Designing a nanobody against Rikenellaceae thioredoxin

The target is thioredoxin from Rikenellaceae: MSDFDGIIHSERLMLVDFYATWCGACKAMDPTLDRVALAMSDMVTIVRIDTSSASSRELVRRYNIVAVPTLMLFFRGECLWRDSGIVSFDRLRSVIRRNRAISRY

The starting nanobody, numbered sequentially along its chain, is: QVQLQESGGGLVQPGGSLRLSCAASGSIFSIYAMGWYRQAPGKQREQVATIYGRDVKFYADSVKGRFTISRDNAKNTVYLQMNSLKPEDTAVYYCNAKRFGGGGGSPDSWGQGTQVTVSS

Predicted structure:
């Protein structure tokens, strides 16, 4: 995905969701990610990457994505946090708020 | 299930400008990544510009400094301002919406396309 490097070097916190189209746990995350996007749009931007797409193969290797969903939080190209599997809204909110001071610029 | 309608294409001379608009209907627009792709005859469709969330923007190298993507969430509309147009920008331009939250395989939404022709 040619735009990935540019977007993770942005001045925003970027929450990246590595998912697959066949993945039930990824679909189960949909309501939580929608809630984060709606409630926290001033603090974080969400991007999703389809790991089953050929265009994502290099990213899957680069970040060693071995399970889906995998969530990664980036700021200015640096991964500040990652976790695999289902993640609660409260966990995501806590992670995002902890890193908010970095993204205020 | 967002429906996309492009407008603003046309014929313009080299060095000219056009502004493309893409009106979206349906789902919560503000959480979609909205973008523009283009396809010239005999070539593969290529990404031109995408806006992620509120204001995170990507541009293809070939258009950086000439094109500007923006969105108006109150109007459910994304724009592509194209300045300093060149003959190589000639293509059908497609609006694209990447639905967030579709981990179970929701495909991108695409508009029908609008022709941009840059010719003397």
């Amino acid at each position: 995905m040619s735009d990935f490097d540019g977007i993770i070097h942005s001045e925003r916190l970027m929450l990246v969701d590595f998912y697959a189209t066949w993945c039930g746990a990824c679909k189960a995350m949909d309501p939580t990610l929608d809630r984060v996007a709606l409630a926290m749009s001033d603090m974080v931007t969400i991007v999703r990457i389809d790991t089953s797409s050929a265009s994502s193969r290099e990213l899957v290797r680069r970040y060693n994505i071995v399970a889906v969903p995998t969530l990664m939080l980036f700021f200015r190209g640096e991964c500040l946090w990652r976790d695999s599997g289902i993640v609660s809204f409260d966990r995501l909110r806590s992670v995002i708020r902890r890193n908010r001071a970095i993204s205020r610029y | 299930q967002v429906q996309l309608q492009e407008s603003g294409g046309g014929l313009v001379q080299p060095g000219g400008s056009l502004r493309l608009s893409c009106a979206a209907s349906g789902s919560i627009f503000s959480i979609y990544a909205m973008g523009w792709y283009r396809q010239a005859p005999g070539k593969q469709r290529e990404q031109v510009a995408t806006i992620y969330g509120r204001d995170v923007k990507f541009y293809a190298d070939s258009v950086k400094g000439r094109f500007t993507i923006s969105r108006d969430n109150a109007k459910n509309t994304v724009y592509l301002q194209m300045n300093s147009l060149k003959p190589e920008d000639t293509a059908v331009y497609y609006c694209n919406a990447k639905r967030f939250g579709g981990g179970g395989g929701s495909p991108d939404s695409w508009g029908q396309g609008t022709q941009v022709t840059v010719s003397s």

All structures and binding changes here are computed predictions, not experimental observations.

Variant 1. For V56F+G104S, predicted binding worsens sharply, and the model cannot place the binder reliably. The binder's Val56, in CDR2, nestles among the target's Ile7, Ser10, Arg12, Met14 and Thr45, where a phenyl ring may be too bulky. Gly104, in CDR3, only grazes the target's Thr21 and Lys27, but either edit could be responsible.

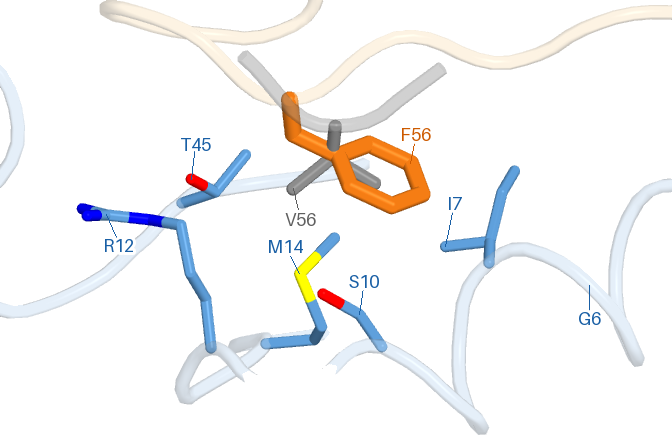
V56F near the target's Ile7, Arg12 and Met14, with the old side chain gray, the new one orange and target residues blue. The close-ups each come from a single predicted structure, whose polar contacts are dashed; some don't hold up in repeat predictions, and the text doesn't count them.

Variant 2. I31M+G103D is predicted to bind far more loosely than the best design so far, with no dependable placement. Ile31, in CDR1, rests against the target's Leu38, while the backbone of Gly103, in CDR3, hydrogen-bonds to the target's Asp30. An aspartate there might repel Asp30, although the methionine could also contribute.

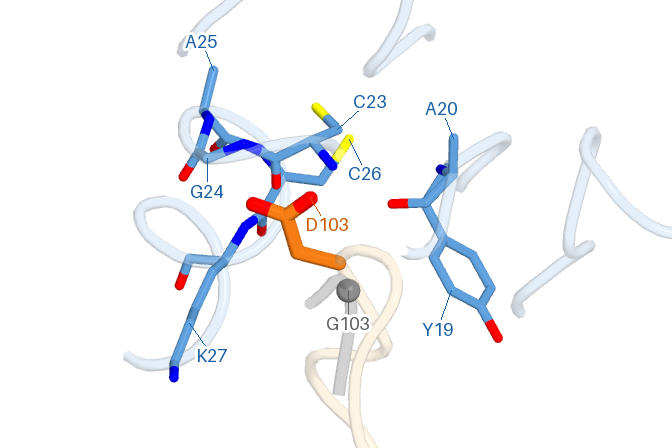
G103D overlaid on the earlier pose, near the target's Tyr19, Cys26 and Lys27.

Variant 3. The G53S+G103E form is expected to grip much less tightly, and its position is uncertain. Gly53, in CDR2, only brushes the target's Thr45. Glutamate again puts negative charge near the target's Asp30, and both edits add side chains where there may be little room.

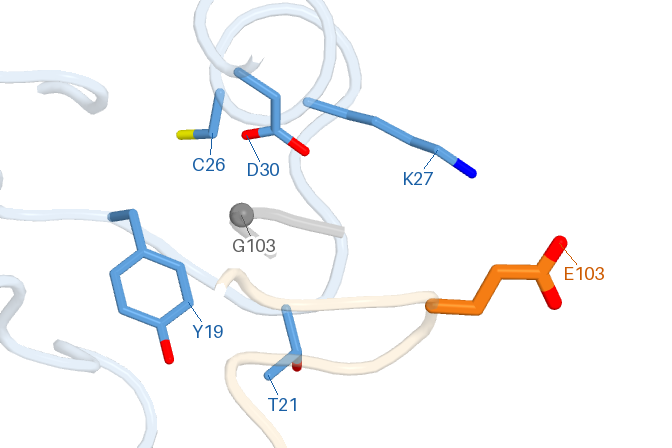
G103E overlaid on the earlier pose, near the target's Lys27 and Asp30.

Variant 4. For Y52S+G103Q, the prediction is greatly reduced binding, without a credible arrangement. Tyr52, in CDR2, hydrogen-bonds to the target's Asp3 and covers Ile7 and Val47, a span serine can hardly match. Glutamine is neutral, so charge repulsion at binder position 103 cannot explain all these setbacks.

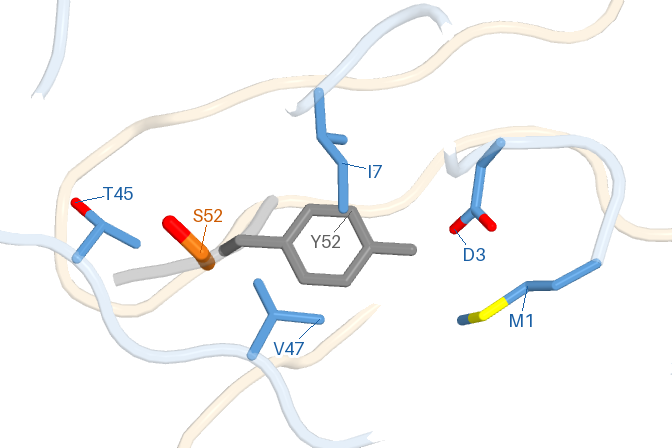
Y52S overlaid on the earlier pose, near the target's Asp3, Ile7 and Val47.

Variant 5. The predicted consequence of F58A is strengthened binding, and this becomes the best design so far. In CDR2, Phe58 lies against the target's Ser2 and Asp3, whereas Ala58 meets Asp3 and Ile7. Removing the ring seems to let the binder reseat. Its Ser30 gains a hydrogen bond to the target's Asp34, Tyr32 meets Arg48, and the Tyr59 backbone bonds to Asp3. In exchange, Ile31 leaves Leu38, and Gln47 and Tyr52 lose their hydrogen bonds to Asp3.

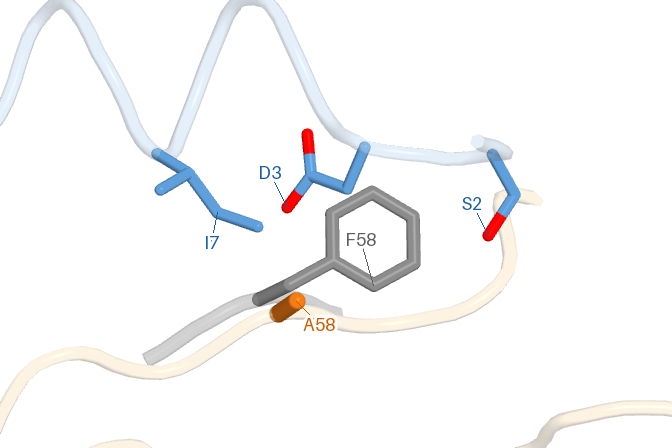
F58A beside the target's Ser2, Asp3 and Ile7.

Variant 6. Once F29S+Y32W is introduced, the binder is predicted to bind more tightly, and both CDR1 edits are kept. Position 29 barely reaches the target's Asp34 before or after. Trp32 retains tyrosine's contact with the target's Arg48 and adds Val47, so its broader ring is a plausible, though unisolated, cause. The gain comes despite the target's Asp3 losing its bond to the Tyr59 backbone and a salt bridge with framework Lys64.

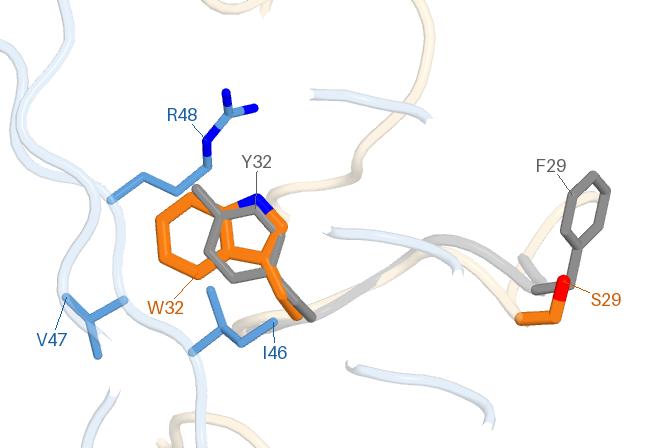
Y32W and F29S, with the target's Ile46, Val47 and Arg48.

Variant 7. With D55Y, modelled binding worsens greatly, leaving no trustworthy complex. Asp55, in CDR2, forms a salt bridge with the target's Arg12. Tyrosine removes the negative charge and adds bulk, so this lone edit suggests that the charge pairing matters.

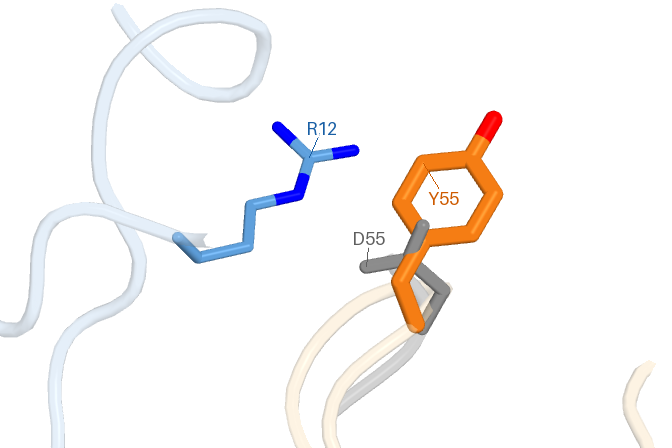
D55Y overlaid on the earlier pose, beside the target's Arg12.

Variant 8. R54H+F100L is probably far looser than the best design so far, as the model finds no convincing placement. Arg54, in CDR2, leans on the target's Ser41 and Asp42, though close to the like-charged Arg12. Phe100, in CDR3, sits among the target's Leu33, Asp34, Ala37, Ile46 and Arg48. Leucine may underfill that site, but its effect is entangled with histidine's.

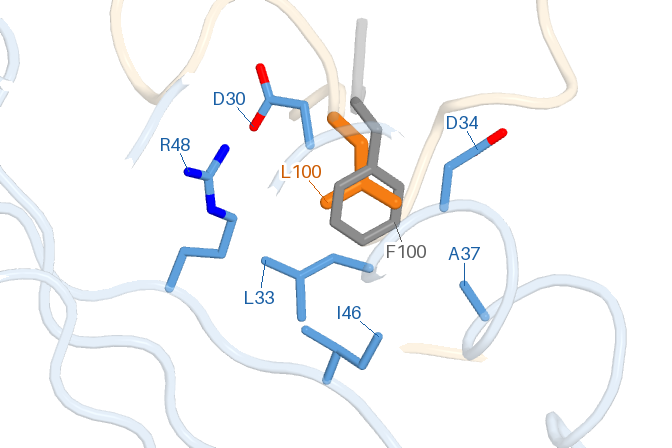
F100L among the target's Leu33, Asp34, Ala37, Ile46 and Arg48.

Variant 9. The Y52I+G104D form is predicted to grip far less tightly, with its placement unresolved. Isoleucine stays hydrophobic but lacks the flat ring that Tyr52 lays on the target's Ile7 and Val47. The Gly104 backbone hydrogen-bonds to the target's Tyr19 in the best design so far, and aspartate could disturb that geometry.

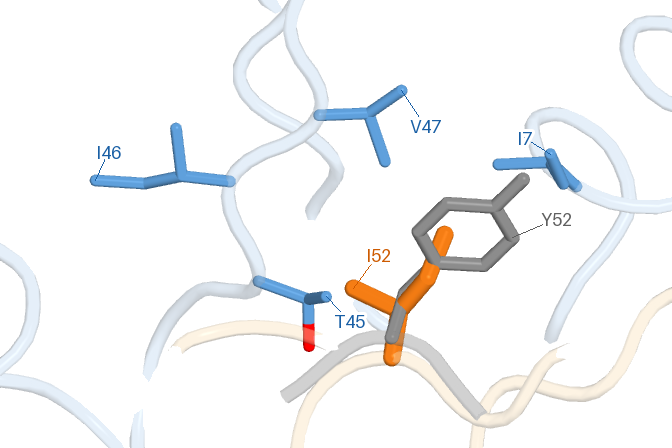
Y52I overlaid on the earlier pose, near the target's Ile7 and Val47.

Variant 10. For Y59R+G103N, the prediction is much weaker binding and no reliable structure. Tyr59, in CDR2, only skims the target's Asp3, which explains little. Every replacement of Gly103, charged or neutral, has accompanied a large drop, hinting that the loop needs glycine's small size or flexibility, though each came with another edit.

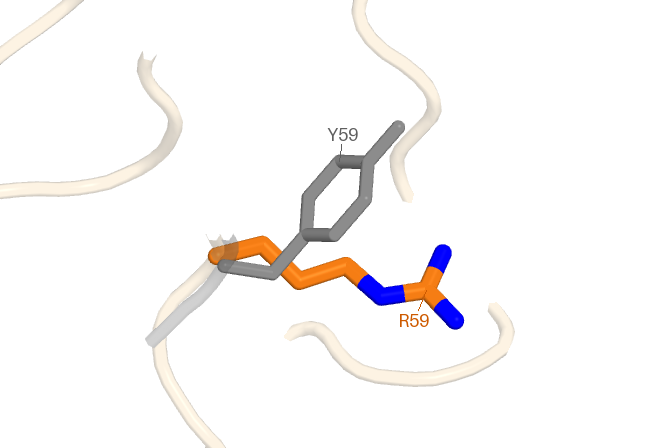
Y59R overlaid on the earlier pose, with no target residue near enough to draw.

Variant 11. The computed consequence of F100Q is severely weakened binding, and the binder has no settled position. Here the loss belongs to position 100 alone. A polar amide is presumably a poor substitute for a ring lying against the target's nonpolar Leu33, Ala37 and Ile46.

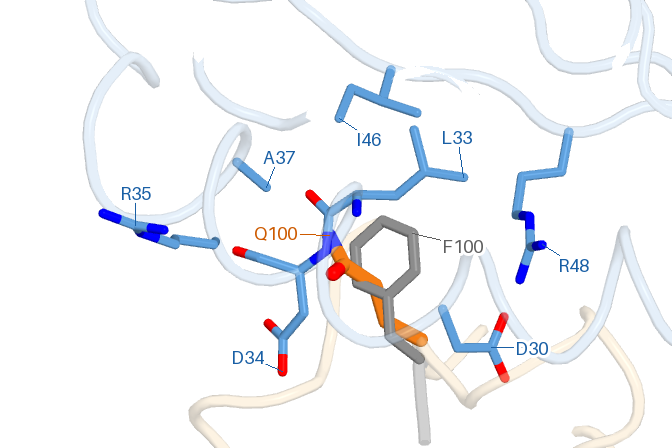
F100Q overlaid on the earlier pose, near the target's Leu33, Ala37 and Ile46.

Variant 12. Once F100N+G104N is introduced, the binder is predicted to be far weaker and cannot be positioned with confidence. Asparagine, shorter than glutamine, likely suits the nonpolar site around Phe100 no better. The second edit may also upset Gly104's backbone bond to the target's Tyr19.

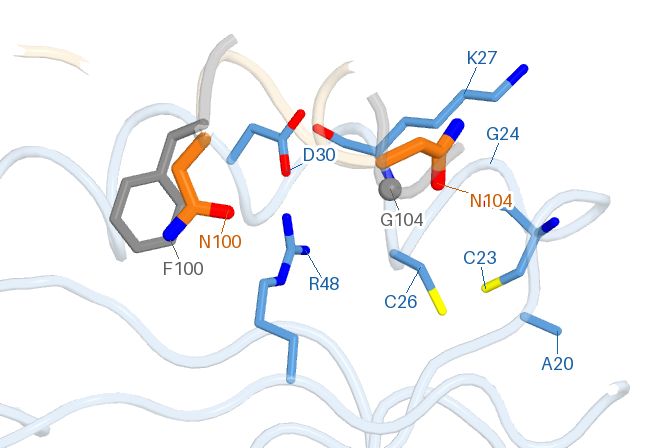
F100N and G104N overlaid on the earlier pose, near the target's Lys27, Asp30 and Arg48.

Variant 13. With G101S+G102M, predicted binding falls steeply, and the complex is uncertain. Both CDR3 glycines make only glancing contact with the target's Asp30, so lost contacts hardly explain this. The loop may need backbone angles that glycine adopts most easily.

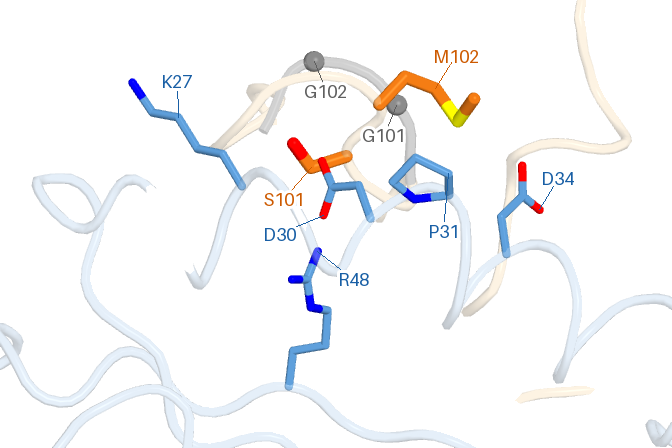
G101S and G102M overlaid on the earlier pose, near the target's Asp30 and Arg48.

Variant 14. W32Y+R54P is predicted to be far looser than the best design so far. Tyr32 keeps the target's Arg48 but loses Val47. Pro54 gives up arginine's hold on the target's Ser41 and Asp42, merely grazing Arg12 and Thr45, and the binder's Val56 loses contact with Ser10.

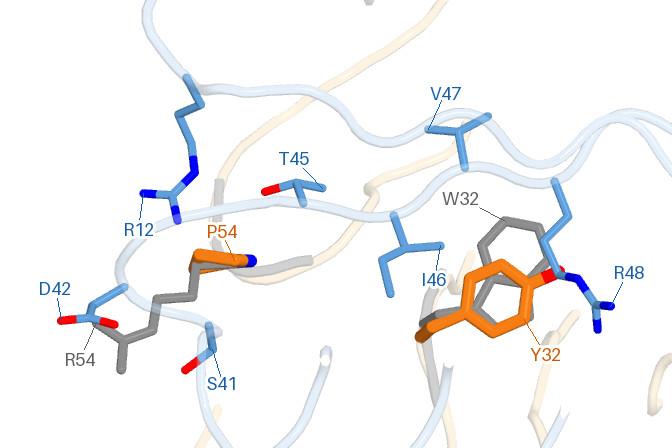
R54P and W32Y, with the target's Arg12, Ser41, Asp42, Val47 and Arg48.

Variant 15. The R54P form is expected to grip less tightly. Proline removes the like-charge pairing with the target's Arg12 but only brushes Arg12, Ser41 and Thr45, so the lost packing or a stiffer backbone apparently outweighs that relief. The drop is smaller than with W32Y included, supporting a real contribution from Trp32.

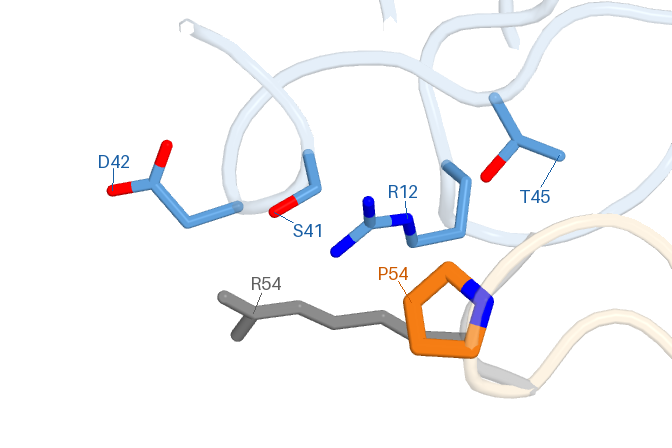
R54P near the target's Arg12, Ser41, Asp42 and Thr45.

Variant 16. For A33G+P107A, the prediction is enhanced binding, and both edits are kept. Neither position 33 in CDR1 nor 107 in CDR3 steadily contacts the target, before or after. Elsewhere, framework Gln47 gains hydrogen bonds to the target's Ser2, Lys64 regains its salt bridge with Asp3, and Arg54 no longer crowds Arg12. Added flexibility may permit this adjustment, but neither edit can be credited alone.

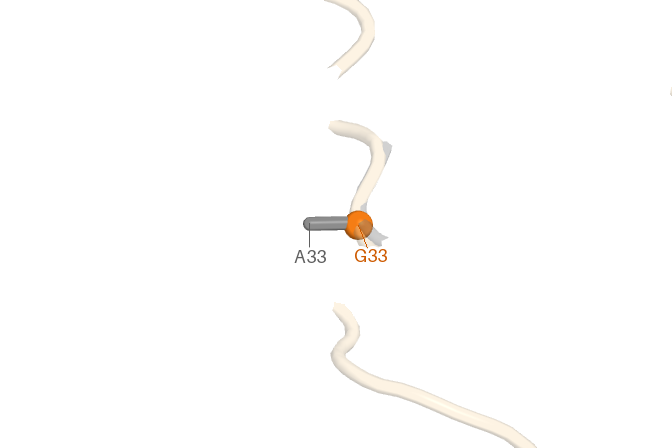
A33G, with no target residue near enough to draw.

The best design overall carries F29S+Y32W+A33G+F58A+P107A and is predicted to bind far better than the start, with a confidently modelled interface: QVQLQESGGGLVQPGGSLRLSCAASGSISSIWGMGWYRQAPGKQREQVATIYGRDVKAYADSVKGRFTISRDNAKNTVYLQMNSLKPEDTAVYYCNAKRFGGGGGSADSWGQGTQVTVSS

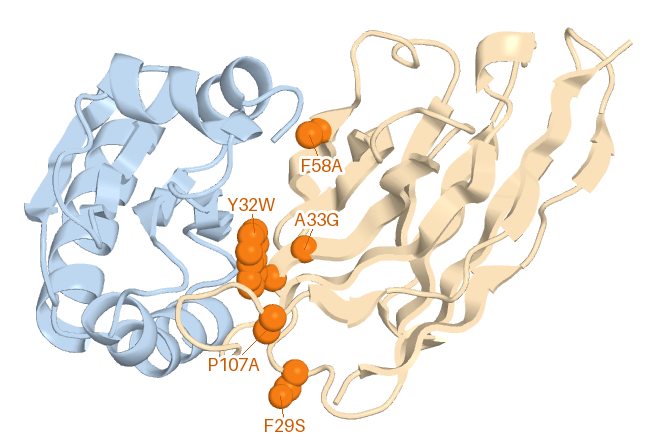
The final complex, with the target pale blue, the binder pale orange and side chains that differ from the start as orange spheres.

Against this target, the predictions favor a binder that covers nonpolar patches with well-fitted side chains. Phe100 supplies an aromatic ring against the target's Leu33, Ala37 and Ile46, and Trp32 spans Val47 and Arg48. Around the target's Ile7, the favored combination is aromatic Tyr52, compact Val56 and small Ala58, though only position 58 was changed alone.

Polar partners complete the modelled interface. The binder needs an acidic residue at 55 for the target's Arg12, and prefers arginine to proline at 54, beside Ser41 and Asp42. Its Lys64 pairs with the target's Asp3, Gln47 with Ser2, and Ser30 with Asp34. CDR3 is best left rich in glycine, with the backbones of Gly101 and Gly105 bonding to the target's Asp30 in the final design.

The predictions argue against polar residues at binder position 100, a bulky ring at 58, and trading away the charge at 55. Side chains at 101 to 104 also look risky, although that evidence comes entirely from paired edits.